# Fitting a helical minibinder to a VapC toxin

How do you cover a greasy patch of protein surface when charged side chains line its edge? The binder has to bury leucines and aromatic rings without stranding the nearby aspartates and arginines away from water or a partner. That is the problem at this site on a type II toxin-antitoxin system VapC family toxin from Sphingosinicella.

Target sequence: MILLDTHVLLWFTLGNQKLGTQARQTIEDAMAQAAIAISVITFWEVSLLVSRRRLDLGATIGDWVSRFRTLEGVVVTDIQTEIAVAAGELPGSIHGDPADRMIIATARTWPCPLLTADRTILDYGAAGHVSAIDARV

Starting design, a 92-residue minibinder with three helices: NDYYEEMLRLRERMRRGEPLDVGESFGLAIFLQVELIEMERELERMREEGDSEEDVEELEEELEENEREFKRASRYFKRRLREHREERRRNQ

Co-folded model of the target and the binder:
């Protein structure tokens, strides 16, 4: 199981070259085994981008979100009470961005690797607090 | 940052028979399915509001074409996943 952050999901679905070749292969391998996870926090982040006119889906956010549950290869993860509490109690030094804390806590609780290009999260992983994979490699 | 425009470009690539990777196929299938849902809602609204039969029929034809495109994209995605699984199996 591999958890994708929001940018990684968008880059993968668009064929964006910011997503590294190894990361793309890793996602494809996991998707072929139904082992890709997407957090509902990603849907919240996309909703914010759409509401702030930073992203145009060409559709309502509700319709777009609902279709992820219908295609093979992906699991949509909810934020359970345990994950929400863990996000507030993360060890080590990590800033207070709620979305980052939620996605890190999700990866820690399952547990599973988190595929991300966020330097702060990658550094947190290097300190041993989460399994993080660099999406740019 | 134009997700919608990029999806339109992916759709044109598929229409021309150009190869899409697994991620692009997945993204396009979602995009087309969402368009179907929105077209079905519009069709229902037109019928409830008593729009002309000519306008209703025109949208029905567009919906059928979009359904064919969605099925093509979905089959392409599923085929790419199968090919990927088979390649992994051979390497084991």
């Amino acid at each position: 199981m591999i958890l994708l952050d929001t940018h990684v999901l968008l880059w993968f679905t668009l064929g964006n070259q910011k997503l590294g070749t190894q990361a793309r292969q890793t996602i494809e391998d996991a998707m072929a085994q139904a082992a890709i996870a997407i957090s509902v926090i990603t849907f919240w982040e996309v909703s914010l981008l759409v509401s702030r006119r930073r992203l145009d889906l060409g559709a309502t956010i509700g319709d777009w979100v609902s279709r992820f549950r219908t295609l093979e290869g992906v699991v949509v993860t909810d934020i359970q009470t345990e994950i929400a509490v863990a996000a507030g109690e993360l060890p080590g030094s990590i800033h207070g961005d709620p979305a980052d804390r939620m996605i890190i806590a999700t990866a820690r609780t399952w547990p599973c690797p988190l595929l991300t290009a966020d330097r702060t999260i990658l550094d947190y992983g290097a300190a041993g607090h989460v399994s993080a994979i660099d999406a740019r490699v | 940052n134009d997700y919608y425009e990029e999806m339109l470009r992916l759709r044109e690539r598929m229409r021309r028979g150009e190869p899409l990777d697994v991620g692009e196929s997945f993204g396009l299938a979602i995009f087309l399915q969402v368009e179907l849902i929105e077209m079905e809602r519009e069709l229902e609204r037109m019928r409830e509001e008593g729009d002309s039969e000519e306008d209703v029929e025109e949208l029905e034809e567009e919906l059928e074409e979009n359904e064919r495109e969605f099925k093509r994209a979905s089959r392409y995605f599923k085929r790419r996943l199968r090919e990927h699984r088979e390649e992994r199996r051979r390497n084991q």

All structures and outcomes here are computed, so every change in binding is a prediction rather than a measurement. Each step applies substitutions to the working design, the best so far, and is judged against it.

## Step 1: F26W+I30R

Predicted binding is weaker, so the starting design stays. In helix 2, Trp26 keeps the phenylalanine's contacts and also reaches target Leu9 and Phe12. Arg30 adds hydrogen bonds to the backbone of target Trp64 and Arg67, but brings a positive charge beside that arginine and the nonpolar Phe68 and Leu71. That may outweigh the extra contact.

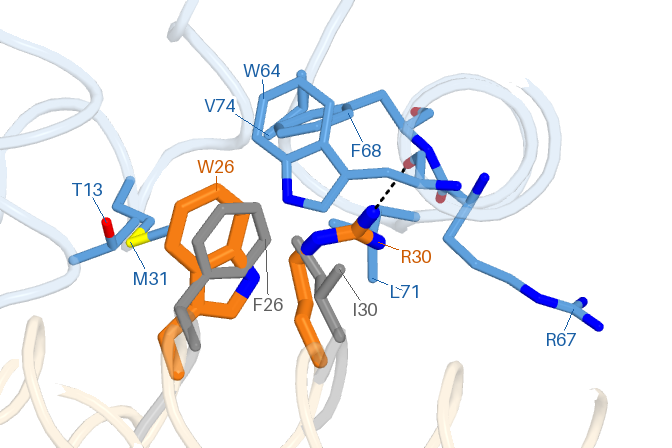
F26W+I30R near target Met31, Arg67, Phe68 and Leu71, with old side chains gray, new ones orange and target residues blue. In every panel, a dashed line is a polar contact in that particular model; the text counts only contacts that most of the models share.

## Step 2: R41Q+K78E

Predicted affinity decreases, and the pair is dropped. Arg41 in helix 2 forms a salt bridge with target Asp63, which neutral glutamine cannot do. Lys78 in helix 3 only grazes target Glu72, but glutamate there could repel it. The variant has no reliable modelled pose, so both explanations are tentative.

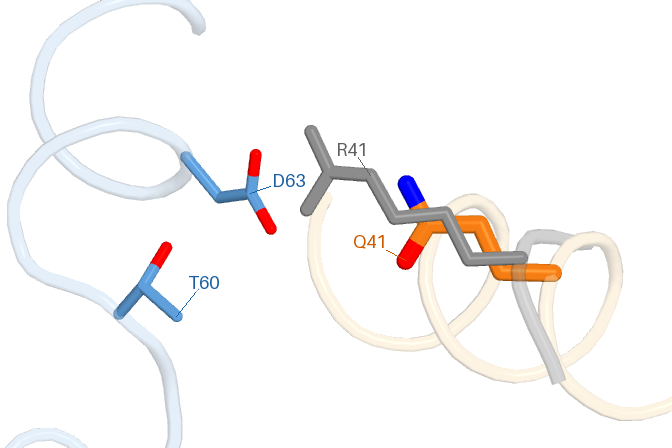
R41Q beside target Thr60 and Asp63.

## Step 3: M7S+G23S

This variant is expected to be a much weaker binder and is set aside. Met7 in helix 1 rests against target Thr13, while Gly23 in helix 2 brushes target Phe12 and Thr13. Serine might leave a gap at the first position and crowd the second, but the new pose is too uncertain to tell.

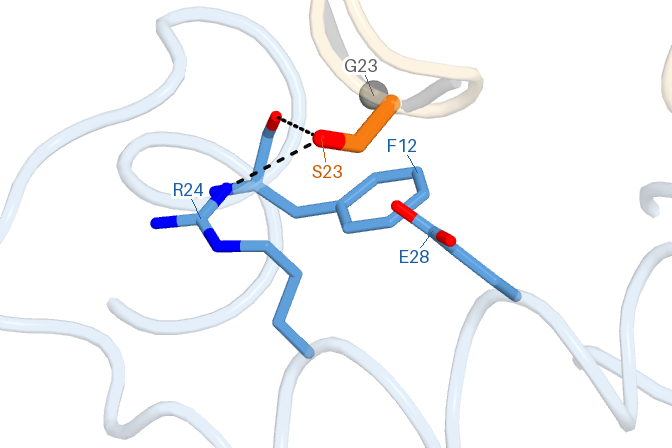
G23S near target Phe12, Arg24 and Glu28.

## Step 4: Q33E+E38Y

The result is inferior by the score and is not kept. In helix 2, Glu33 trades a hydrogen bond with target Thr70 for a salt bridge with target Arg67. Tyr38 finds no stable partner, whereas Glu38 touches target Ala59 and hydrogen-bonds to the Thr60 backbone. That link may be worth the glutamate's closeness to target Asp63.

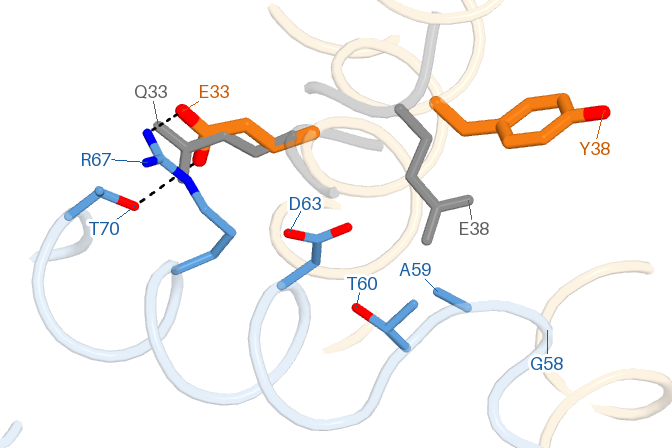
Q33E+E38Y with target Ala59, Thr60, Asp63, Arg67 and Thr70.

## Step 5: Q33D+H84Y

Predicted binding is stronger, and this becomes the working design. Asp33 also exchanges the hydrogen bond to target Thr70 for a salt bridge with Arg67, this time with Glu38 intact. In helix 3, Tyr84 loses the histidine's bond to target Gln25 but keeps one to Asp29 and lays its ring against that residue, Glu28 and Ala32. Either substitution could account for the gain.

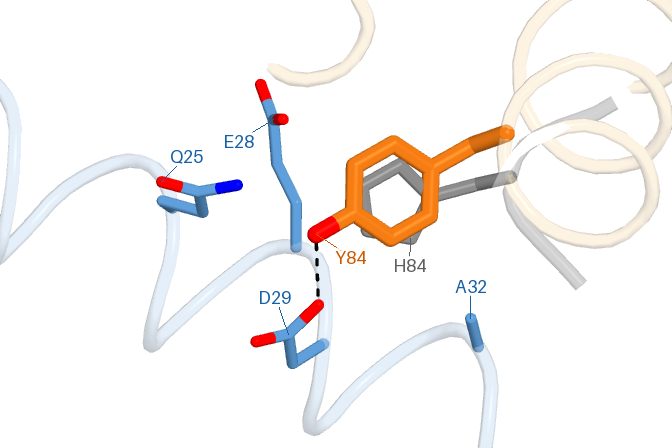
H84Y among target Gln25, Glu28, Asp29 and Ala32.

## Step 6: E35L+E38Y

Predicted affinity falls, leaving the working design unchanged. Leu35 makes a glancing contact with target Gly58, where Glu35 had no lasting contact. Tyr38 again gives up the hydrogen bond to target Thr60 and gains nothing. Its presence in both weaker variants makes it the likelier cause.

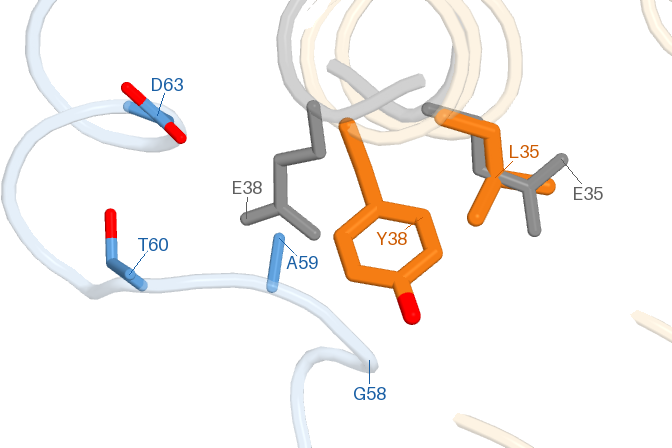
E35L+E38Y beside target Gly58, Ala59, Thr60 and Asp63.

## Step 7: D33E+E38Y+L81N

This combination is far inferior by the score and is discarded. No dependable pose emerges. Glu33 and Tyr38 appeared together in step 4 with a smaller penalty, which casts suspicion on Asn81. It puts a polar amide in helix 3 where leucine covers target Met31 and Ala32.

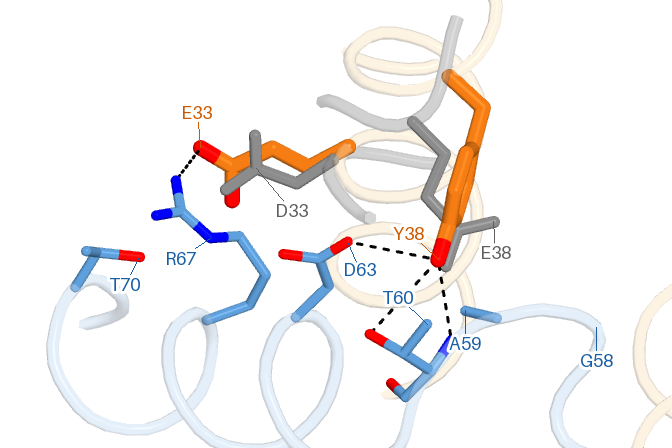
D33E+E38Y with target Thr60, Asp63 and Arg67.

## Step 8: L81Y+R85I

Predicted binding is much weaker, so neither substitution is retained. Tyrosine may be too bulky for leucine's place against target Met31 and Ala32. One helical turn along, isoleucine cannot reproduce Arg85's hydrogen bond to the target's Ala32 backbone or its salt bridge with Glu72. The variant's own placement is uncertain.

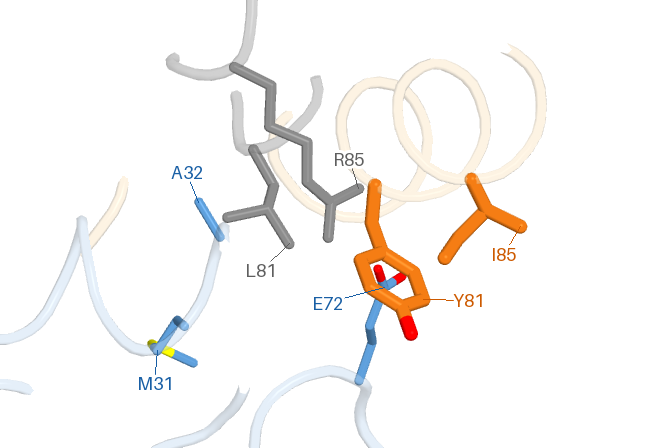
L81Y+R85I laid onto the earlier design's pose, near target Met31, Ala32 and Glu72.

## Step 9: L10I+R85K

Predicted affinity increases, and both substitutions are carried forward. In helix 1, the binder's Leu10 only skims target Thr13 and Leu14, while Ile10 settles against Leu14. Lys85 stays against target Ala32 but lacks the arginine's salt bridge to Glu72. Better nonpolar packing may explain the gain, and that bridge appears dispensable.

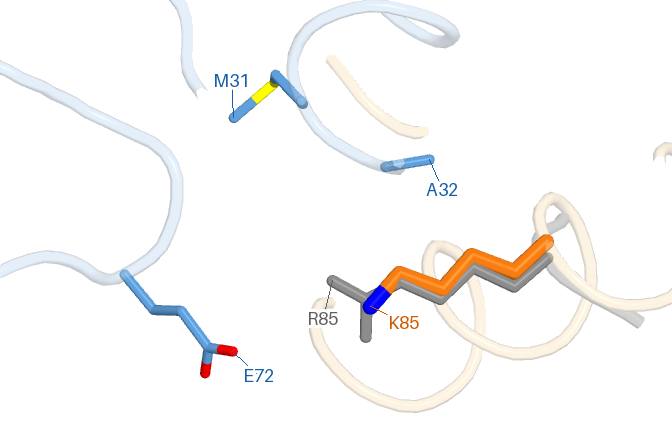
R85K near target Met31, Ala32 and Glu72.

## Step 10: M7Y+E38A

A large drop in predicted affinity rules this pair out. Tyr7 only brushes target Leu14, where methionine contacts both Thr13 and Leu14, and Ala38 cannot hydrogen-bond to target Thr60. The binder also shifts, and its Tyr3 loses target Leu55, Leu57 and the hydrogen bond to Trp64. The cost may therefore extend well beyond the substituted positions.

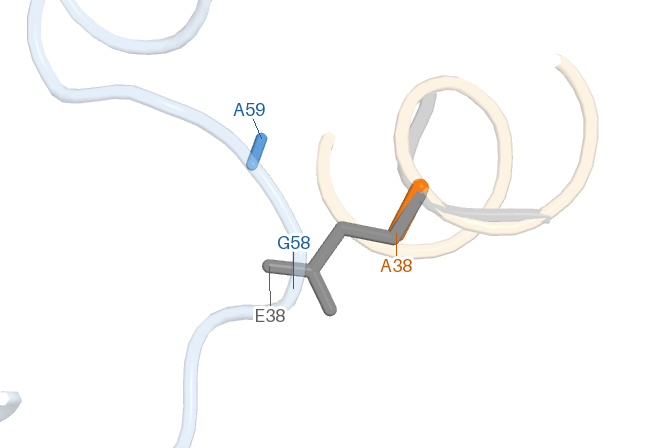
E38A near target Gly58 and Ala59, with the old binder laid onto the new pose.

## Step 11: Y3N+D21N+L81D

The variant is expected to bind far more weakly and is rejected. Tyr3 in helix 1 sits among target Leu10, Leu14, Leu55, Leu57 and Trp64, a pocket asparagine probably cannot fill. Asp81 puts charge at a nonpolar contact, and Asn21, in the loop before helix 2, cannot keep the salt bridge to target Arg24. Without a trustworthy pose, these remain inferences.

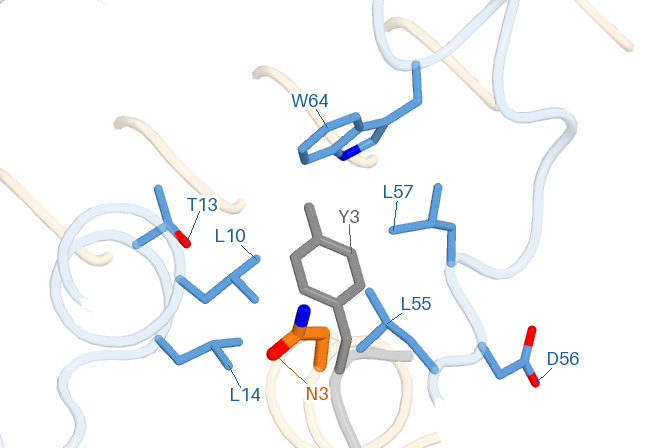
Y3N laid onto the earlier design's pose, among target Leu10, Leu14, Leu55, Leu57 and Trp64.

## Step 12: Y3A+D21E

Again predicted binding is much weaker, and the working design stands. Glu21 preserves the salt bridge to target Arg24. Ala3, however, makes only faint contact with target Leu14, Leu55 and Asp56, and the hydrogen bond to Trp64 is gone. The emptied pocket is the more plausible cause.

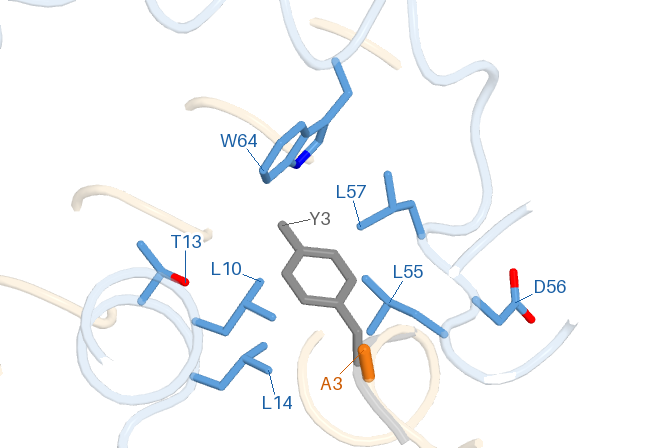
Y3A with target Leu14, Leu55, Asp56 and Trp64.

## Step 13: Y3E+D33P

Predicted affinity decreases sharply, and the variant is abandoned. It cannot be placed reliably, but both substitutions carry chemical risks. Glu3 would bury a charge among the target's leucines. Pro33 removes the salt bridge to target Arg67 and could kink helix 2.

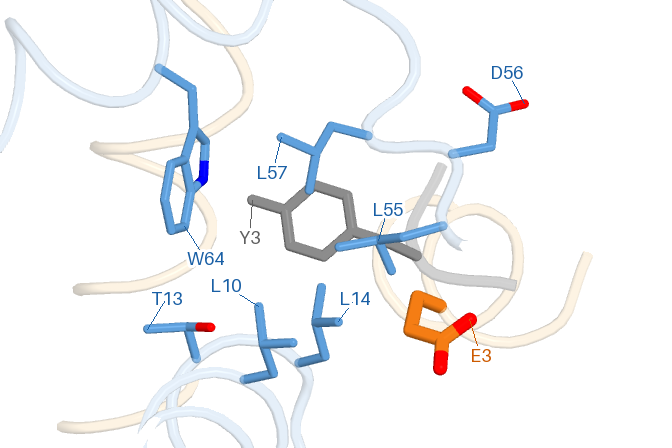
Y3E among target Leu10, Leu14, Leu55, Leu57 and Trp64.

## Step 14: D21N+I30K

This pair is superior by the score and joins the working design. Asn21 gives up the salt bridge to target Arg24, but may ease repulsion from nearby Glu28. Lys30 keeps isoleucine's contacts with target Phe68 and Leu71 and adds a hydrogen bond to the Trp64 backbone. Arg30 made a similar bond in step 1, so that bond alone does not explain the gain.

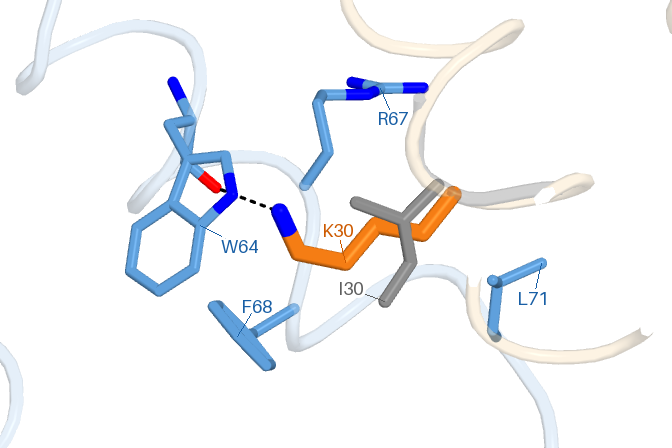
I30K with target Trp64, Arg67, Phe68 and Leu71.

## Step 15: G23N+K85M

Expected binding weakens greatly, so the pair goes no further. As in step 3, replacing Gly23 accompanies an unreliable pose, suggesting little room beside target Phe12 and Thr13. Methionine also cannot supply the hydrogen bond that Lys85 makes to the target's Ala32 backbone in the working design.

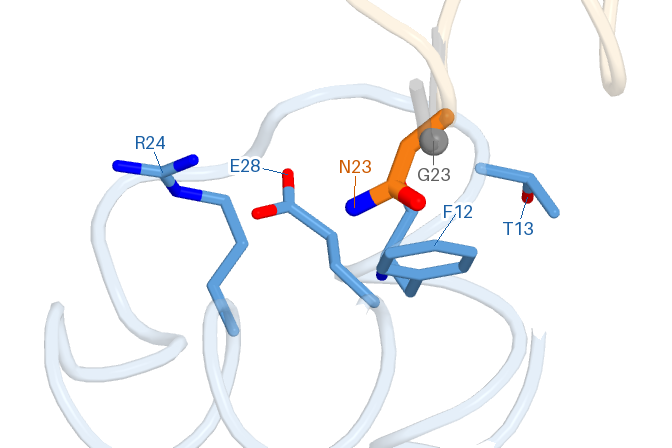
G23N laid onto the earlier design's pose, near target Phe12, Thr13, Arg24 and Glu28.

## Step 16: Y3F+M7L+K30I

Predicted binding is far weaker, and the working design is kept. Phe3 still contacts the target's leucines but, lacking a hydroxyl, loses its hold on Trp64. Leu7 keeps target Leu14 but loses Thr13, and Ile30 gives up the bond to the Trp64 backbone. These modest-looking losses may add up.

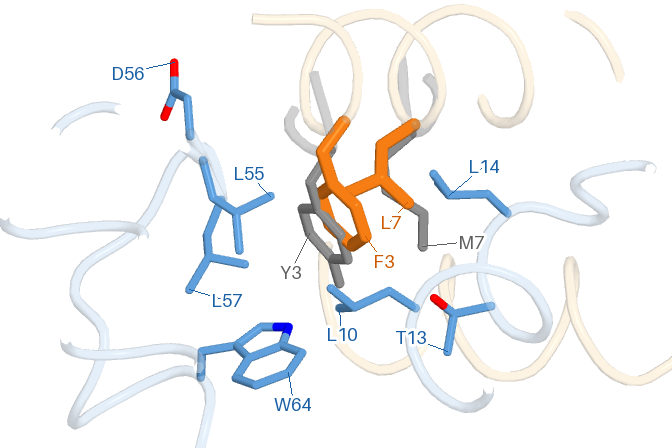
Y3F+M7L with target Thr13, Leu14, Leu55, Leu57 and Trp64.

## Step 17: F26W+K30I+A73G

The variant is expected to be a stronger binder and becomes the working design. Trp26 retains target Thr13, Met31, Leu71 and Val74, and its larger ring extends to Leu9 and Phe12. Ile30 stays against target Phe68 and Leu71 without lysine's hydrogen bond. Position 73 in helix 3 makes no lasting target contact either way. Tryptophan's extra burial is a plausible benefit, perhaps masked by Arg30 in step 1, though it is never tested alone.

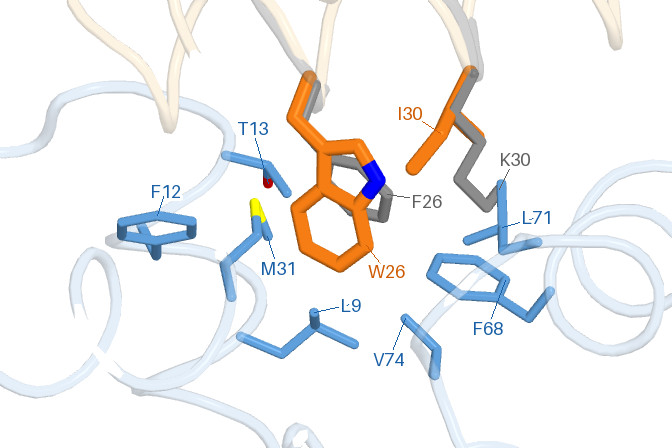
F26W+K30I with target Leu9, Phe12, Met31, Phe68, Leu71 and Val74.

## Step 18: M7Q+N66S+R79E

Predicted affinity is essentially unchanged, and the substitutions are not adopted. Positions 66 and 79 in helix 3 have no persistent target contacts. Gln7 keeps target Leu14 but loses Thr13, while the binder's Tyr3 moves its hydrogen bond from target Trp64 to Thr13. Similar losses accompanied the drop in step 16, so having some partner for that hydroxyl may matter more than which one.

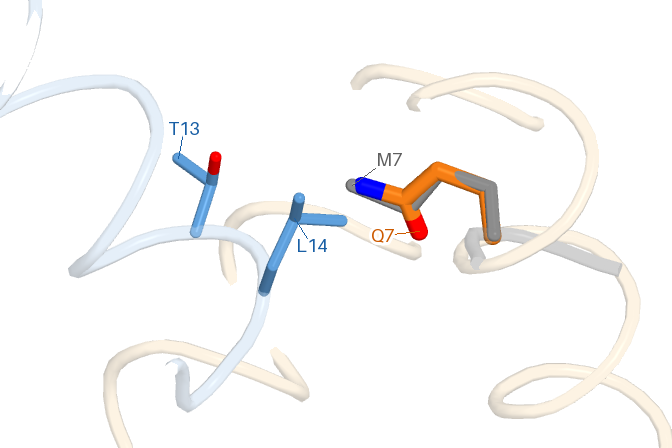
M7Q beside target Thr13 and Leu14.

## What this target wants from a binder

The best design comes from step 17 and carries L10I+D21N+F26W+Q33D+A73G+H84Y+R85K. Its predicted binding is much stronger than the starting design's, and its interface is modelled with confidence.

Final sequence: NDYYEEMLRIRERMRRGEPLNVGESWGLAIFLDVELIEMERELERMREEGDSEEDVEELEEELEENEREFKRGSRYFKRRLREYKEERRRNQ

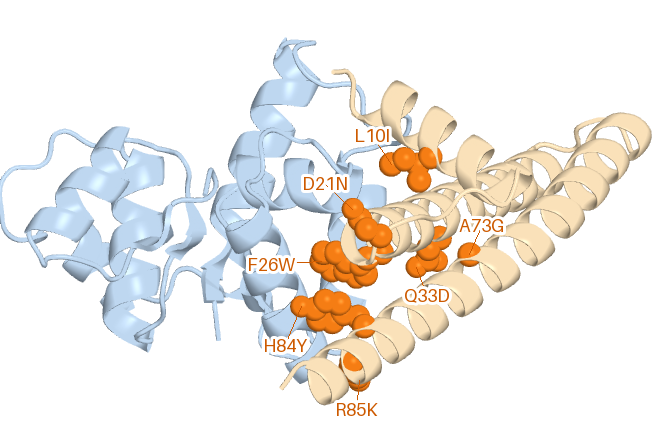
The final complex, with the target pale blue, the binder pale orange and side chains that differ from the start as orange spheres.

Since substitutions always came in groups, preferences at single positions are inferences. The predictions favor two aromatic anchors on the binder: Tyr3 in the target's leucine-rich pocket beside Trp64, and Trp26 spanning target Leu9, Phe12, Met31 and Leu71. Around them, they favor aliphatic Ile10 and Leu81, a flexible methionine or glutamine at 7, and glycine at 23. Position 30 accepts isoleucine or lysine against target Phe68 and Leu71.

At the rim, they favor matched polar partners: Asp33 for target Arg67, Glu38 for Thr60, Arg41 for Asp63, and Tyr84 and Arg88 for Asp29. Lysine or arginine suits position 85 beside target Ala32, while position 21 can do without its charge.

The predictions argue against replacing Tyr3, even with phenylalanine, adding a side chain at 23, removing the carboxylate at 38, putting polar or bulky residues at 81, making 85 nonpolar, or placing proline within helix 2.